Researcher: The binder covers a patch of strands and loops, with a little helix, on an MmcQ/YjbR family DNA-binding protein from Micromonosporaceae. It is a nanobody, numbered sequentially rather than by an antibody scheme.

The target: MVSPETVSSIALSLPGAHQSAHFDVTDFRVSNKIFCTLPKPGVMGMRIDVAEQAALISEDPATFSAPDNRYGQSGWTFVELATVDPAQLRELITDAWRRLASKKLQAELDEAAAS

The starting binder: QVQLVESGGGLVQPGGSLRLSCAASGFESEGIVIYIMGWFRQAPGQGLEAVAAIFLITGTTYYADSVKGRFTISRDNSKNTLYLQMNSLRAEDTAVYYCAATSLDKDGDDGLFDYWGQGTLVTVSS

Predicted structure:
């Protein structure tokens, strides 16, 4: 089980990440681009590569799902916080951030990890 | 060309109803994925007020307290058209209503709603 506070802690630990919100929906951004969201209690959302999304849903459909629309077809994925493995979730959030973060920000993370 | 075009405004009696429409075009051809669409309003001499919004990924809706139970935001699944059904209209609902959108990958917190229509006037008077 992962709390929304844990999601926030993971997301905000990443270089250049900041929290925003609109209409009571929390999102997390790097360079003002959204890499993950908390759209409703117990669920987070992020865009995952379509091939990886399909594998995650196939292997663990209780944890991973996609909306039945064009957003889901483009990789937008819902994660059930009650059932997701915390280490897996940290890796997925970090990967979502990497797709949007500058090389400089990525290097900051990589250098911190190497120390 | 990215466009949001509102329609459906007009003069209505208190207690009446109107349905506003917002047609969104040009987003797909520009590679822009709309994340949130919403309705804002501004009465003369007043600030901009968020009225209602819909999160397009989840379908989750938001309403300002002043319109809850009277207004319904919706979207046509087959079109990029946003609606605002306004029932039990009151004099204080008189305003220019704006359709607005933001994309999933848009820059800047101040750019949450970077796409705006020109507005449609709603007048509620006896």
């Amino acid at each position: 089980m992962v709390s929304p506070e844990t999601v926030s802690s993971i997301a905000l630990s990443l270089p250049g990440a900041h929290q925003s919100a609109h209409f009571d929906v929390t999102d997390f951004r790097v360079s003002n681009k959204i890499f993950c969201t908390l759209p409703k209690p117990g669920v987070m959302g992020m865009r995952i590569d379509v091939a990886e999304q399909a594998a995650l849903i196939s292997e663990d459909p209780a944890t991973f799902s996609a909306p039945d629309n064009r957003y889901g077809q483009s990789g937008w994925t819902f994660v059930e916080l009650a059932t997701v493995d915390p280490a897996q979730l940290r890796e997925l959030i970090t990967d979502a951030w990497r797709r949007l973060a500058s090389k400089k920000l990525q290097a900051e993370l990589d250098e911190a990890a190497a120390s | 060309q990215v466009q949001l075009v509102e329609s459906g405004g007009g003069l209505v009696q208190p207690g009446g109803s109107l349905r506003l429409s917002c047609a969104a075009s040009g987003f797909e051809s520009e590679g822009i994925v709309i994340y949130i669409m919403g309705w804002f309003r501004q009465a003369p001499g007043q600030g901009l007020e968020a009225v209602a919004a819909i999160f397009l990924i989840t379908g989750t809706t938001y309403y300002a307290d002043s319109v809850k139970g009277r207004f319904t935001i919706s979207r046509d699944n087959s079109k990029n058209t946003l609606y605002l059904q306004m029932n039990s209209l009151r004099a204080e609902d008189t305003a220019v209503y704006y359709c607005a959108a933001t994309s999933l990958d848009k820059d800047g917190d101040d750019g949450l709603f970077d796409y705006w229509g020109q507005g449609t006037l709603v007048t509620v008077s006896s």

Modeller: Every structure and outcome here is a computed prediction, with nothing measured in the lab. Each trial is compared with the baseline, the best design so far.

Researcher: What do D107S and F113M do in CDR3?

Modeller: Binder Asp107 grazes target Ser31 and Asn32, while Phe113 rests against target His22 and Phe23. The pair comes out far ahead in the prediction and becomes the baseline. Ser107 only brushes Asn32, and Met113 His22, but binder Gly111 and Leu112 gain backbone hydrogen bonds to target Ala21 and His22. The loop may settle better, though neither edit can be credited alone.

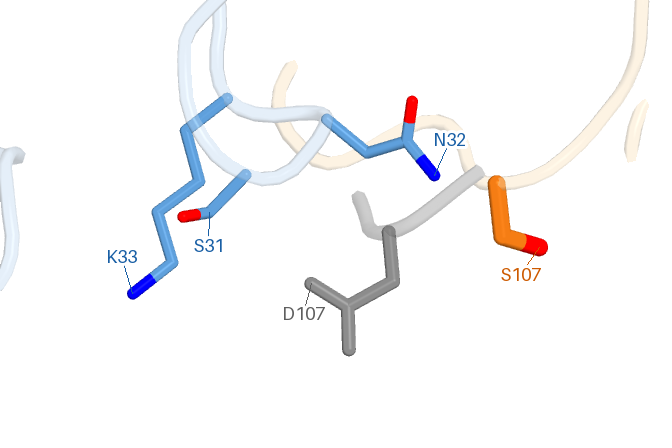
D107S, with the old side chain gray, the new one orange, and target Ser31, Asn32 and Lys33 blue. Each close-up shows one of several predicted models, with close polar atoms joined by dashes; the discussion ignores those that don't recur across predictions.

Researcher: And I34A in CDR1 with I57F in CDR2?

Modeller: Binder Ile34 has a backbone hydrogen bond to target Tyr71. Ile57 has one to target Asn69 and nestles against Tyr71, Trp76 and Phe78. This variant falls far behind. Ala34 keeps its bond, but Phe57 loses Asn69 and Phe78, suggesting that a rigid ring fits this aromatic cluster poorly.

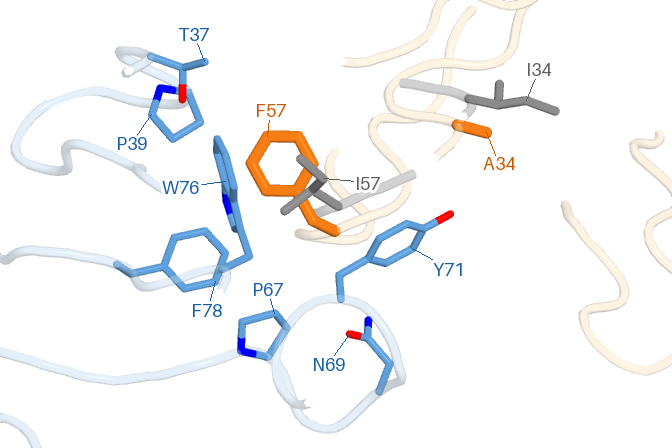
I57F and I34A, with target Asn69, Tyr71, Trp76 and Phe78.

Researcher: What about T102V and D109G in CDR3?

Modeller: Binder Thr102 lightly touches target His22, and Asp109 has no lasting contact. The prediction puts this pair ahead, so both edits carry forward. Val102 packs against His22, Gly109 stays free, and binder Ile36 and Phe40 gain contact with target Phe23. Trading a hydroxyl for a methyl plausibly improves packing, although the glycine may contribute.

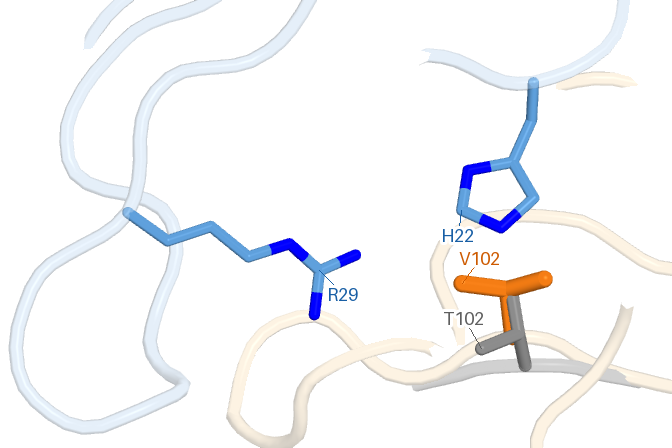
T102V, with target His22 and Arg29.

Researcher: How do L104F and D105S fare in the same loop?

Modeller: Binder Leu104 pairs backbones with target Ile34 and lies against both Ile34 and Trp76. Asp105 skims target Asn32 and Lys33. The variant comes out far behind, with no reliable placement on the target. The ring may be too bulky for the leucine's site, but there are no trustworthy contacts to confirm that.

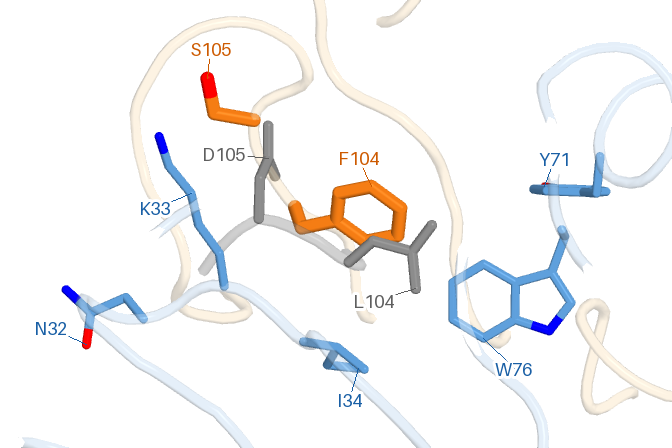
L104F and D105S laid onto the earlier pose, with target Asn32, Lys33, Ile34 and Trp76.

Researcher: And L104Y with S107D?

Modeller: Binder Leu104 starts with those same contacts, and Ser107 sits against target Asn32. This pair also lands far behind. Its pose is again uncertain. Both aromatic replacements are consistent with crowding at 104, though neither is tested alone.

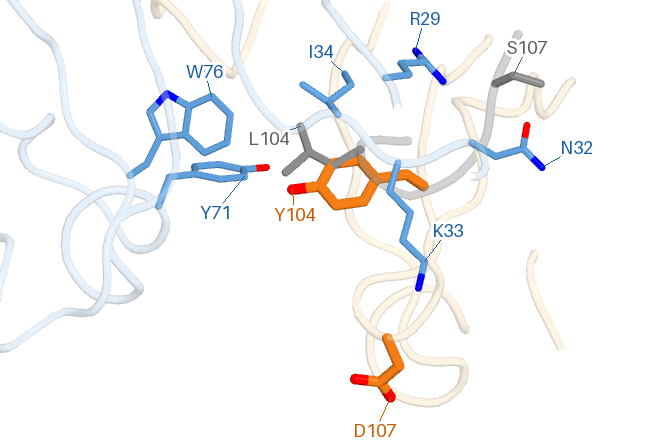
L104Y and S107D laid onto the earlier pose, with target Asn32, Ile34 and Trp76.

Researcher: What happens with F55L in CDR2?

Modeller: Binder Phe55 lies against target Phe23 and Val25. The edit leaves the design far behind in the prediction. Leu55 keeps Val25 and reaches target Pro39 but loses Phe23. Contact between the two rings probably matters, and a salt bridge gained between binder Glu28 and target Arg70 does not compensate.

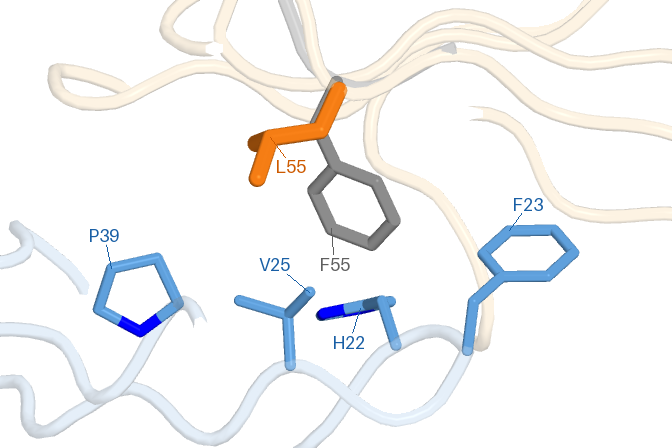
F55L, with target Phe23, Val25 and Pro39.

Researcher: How about V33M in CDR1 and A53L in CDR2?

Modeller: Binder Val33 contacts target Tyr71, and Ala53 contacts target Phe23. Together the edits come out behind. Both new residues keep those partners, but binder Ile36, Phe40 and Phe55 all lose Phe23, despite gains elsewhere. The larger Leu53 may push that ring away from its other neighbours.

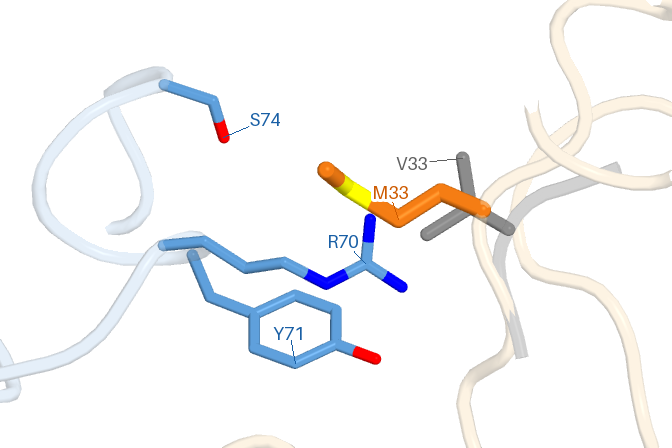
V33M, with target Arg70, Tyr71 and Ser74.

Researcher: What follows from I36A in CDR1 with S107E?

Modeller: Binder Ile36 rests on target His22 and Phe23, and Ser107 on target Asn32. The prediction places this variant far behind. Glu107 forms a salt bridge with target Lys33, but Ala36 hardly reaches His22, the pose shifts, and binder Tyr35 and Leu104 lose target Ile34. Either lost bulk or the new charge pair could cause that shift.

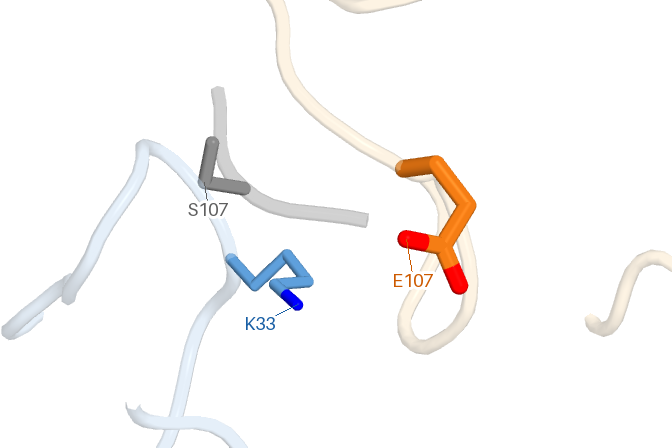
S107E and target Lys33, with the old binder laid onto the new pose.

Researcher: And A53V with K106Q in CDR3?

Modeller: Binder Ala53 meets target Phe23, while Lys106 grazes target Arg29 and Asn32. This pair finishes behind the baseline. Val53 still touches Phe23, but binder Ile36 no longer does, and Gln106 has no stable partner. Crowding at 53 is again plausible, though not isolated.

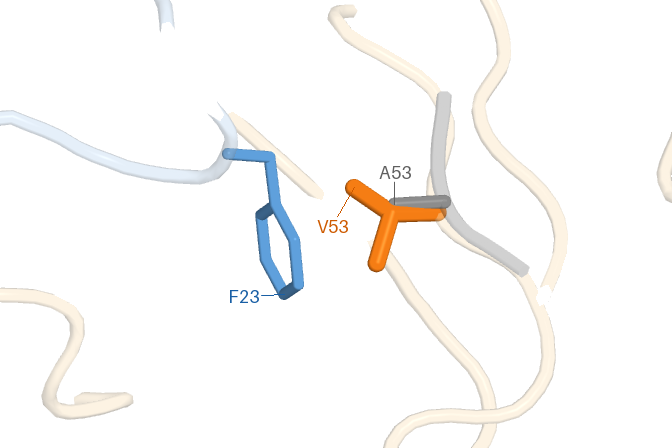
A53V, with target Phe23.

Researcher: What does V33E do?

Modeller: Binder Val33 leans on target Tyr71. The edit comes out ahead in the prediction and joins the baseline. Glu33 forms a salt bridge with target Arg47, so pairing opposite charges seems worth more here than a small hydrophobic contact.

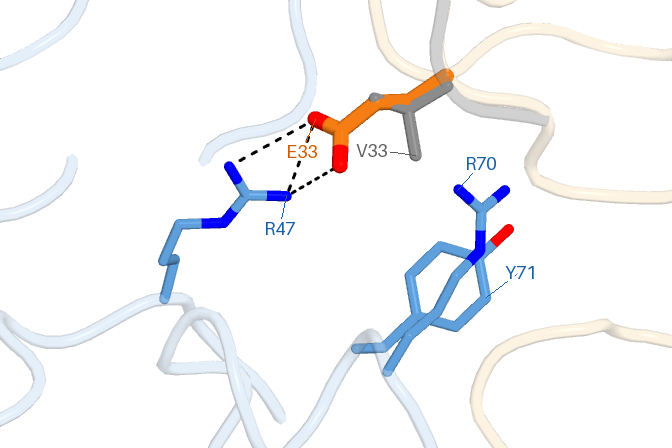
V33E, with target Arg47, Arg70 and Tyr71.

Researcher: And I36F?

Modeller: In this baseline, binder Ile36 packs against target His22. Phenylalanine puts the design far behind. The new ring touches target His22, Phe23 and Val25, and binder Tyr35 gains hydrogen bonds, yet binder Phe40 and Phe55 lose Phe23. The added contacts apparently displace more valuable ones.

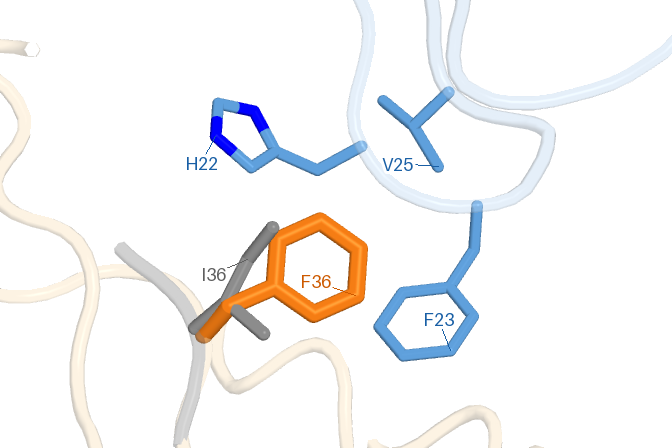
I36F, with target His22, Phe23 and Val25.

Researcher: How does A53G fare?

Modeller: The methyl of binder Ala53 sits against target Phe23. Without it, the design comes out far behind. Gly53 scarcely reaches the ring, binder Phe55 loses it, and binder Gly111 loses its backbone bond to target Ala21. Glycine probably leaves a gap or loosens the backbone.

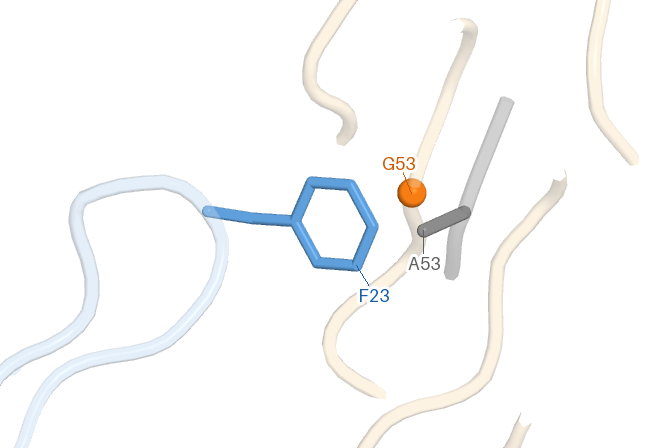
A53G, with target Phe23.

Researcher: What about G108T in CDR3?

Modeller: Binder Gly108 just brushes target Arg29. The prediction is about level, and the baseline stays. Thr108 makes no persistent contact, which may be why it matters so little.

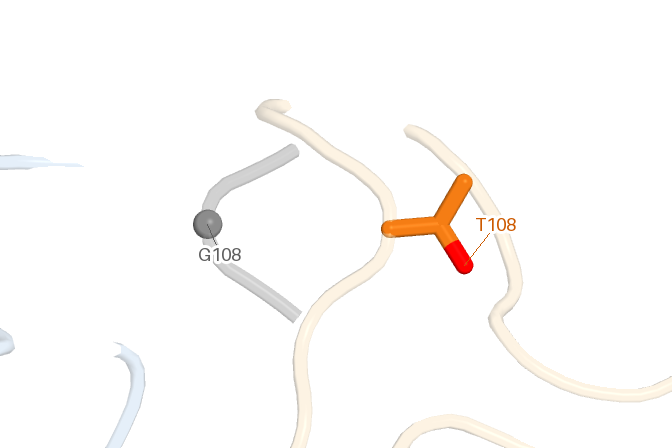
G108T, with the old binder laid onto the new pose and no target residue close enough to draw.

Researcher: And D105I with D110N, on either side of it?

Modeller: Binder Asp105 skims target Ser31, Asn32 and Lys33, and Asp110 skims target Ser20 and Ala21. The pair comes out roughly even and is not kept. Ile105 packs against Lys33, Asn110 against Ser20 with a backbone hydrogen bond, and binder Ser107 bonds to target Arg29 and Asn32. These added contacts do not explain the unchanged outcome.

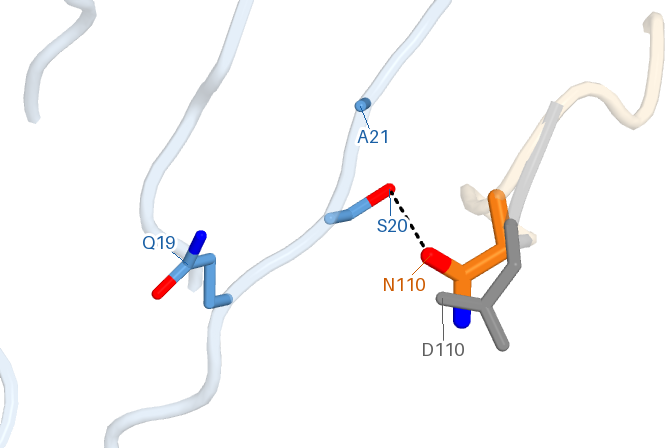
D110N, with target Gln19, Ser20 and Ala21.

Researcher: What happens when I36A comes with F55D?

Modeller: Binder Ile36 touches target His22, and Phe55 covers target Phe23 and Val25. This variant ends up far behind in the prediction. Ala36 loses steady contact, Asp55 merely grazes target Pro39, and binder Gly111 loses its bond to target Ala21. Both edits strip away nonpolar surface, and a charge is probably costly beside this hydrophobic patch.

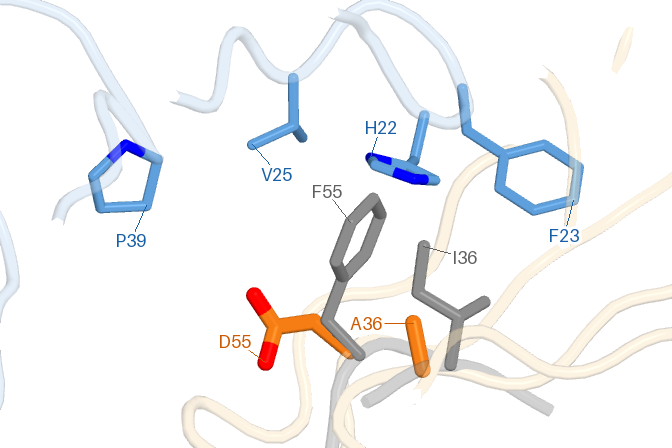
F55D and I36A, with target His22, Phe23, Val25 and Pro39.

Researcher: And Y35R in CDR1?

Modeller: Binder Tyr35 lies on target Ile34 and Thr37. Arginine comes out far behind. It hydrogen-bonds to target His22 but gives up that packing, and binder Leu104 loses both its backbone bond and its packing with target Ile34. The tyrosine ring may help hold CDR3 against that strand.

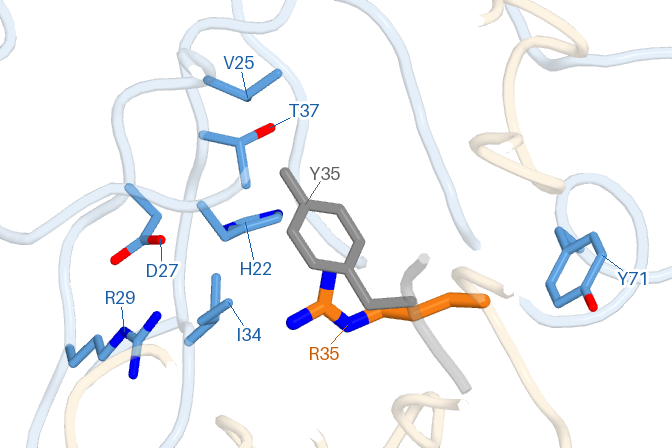
Y35R, with target His22, Ile34 and Thr37.

Researcher: Which design is best overall?

Modeller: The one carrying V33E, T102V, D107S, D109G and F113M. It comes out far ahead of the start, with a confidently predicted interface.

Its sequence: QVQLVESGGGLVQPGGSLRLSCAASGFESEGIEIYIMGWFRQAPGQGLEAVAAIFLITGTTYYADSVKGRFTISRDNSKNTLYLQMNSLRAEDTAVYYCAAVSLDKSGGDGLMDYWGQGTLVTVSS

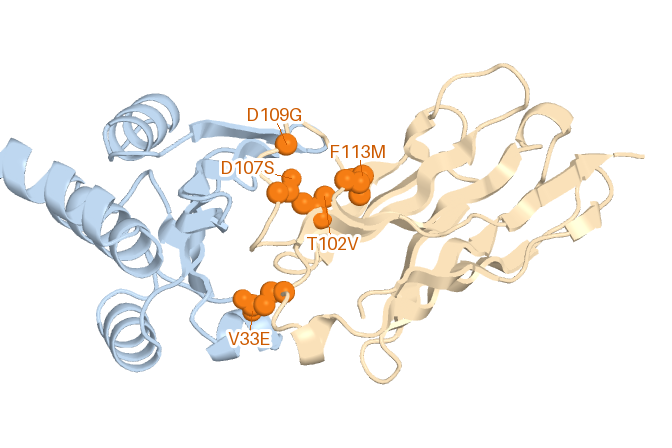
The whole final complex, with the target pale blue, the binder pale orange and side chains that differ from the start as orange spheres.

Researcher: What does this target want from a binder?

Modeller: The predictions favor a snug, largely nonpolar fit around target His22 and Phe23. On the binder, that means an aromatic ring at 55, an alanine-sized residue at 53 and medium aliphatic side chains at 36 and probably 102. Binder Phe40, Ala50 and Tyr62 complete the pocket, and the backbone at 111 and 112 bonds alongside it.

Around target Ile34, Tyr71, Trp76 and Phe78, they favor keeping binder Tyr35 and the aliphatic Ile57 and Leu104, although the evidence for the latter two comes from paired edits. They also favor glutamate at binder position 33, facing target Arg47.

Binder positions 105, 108 and 110 tolerate the changes in the trials that come out level. What the predictions suggest avoiding is rings at 36, 57 or 104, anything larger or smaller than alanine at 53, and loss of the rings at 35 and 55. New contacts are a poor trade when they pull binder Phe55 off target Phe23, or binder Leu104 off target Ile34.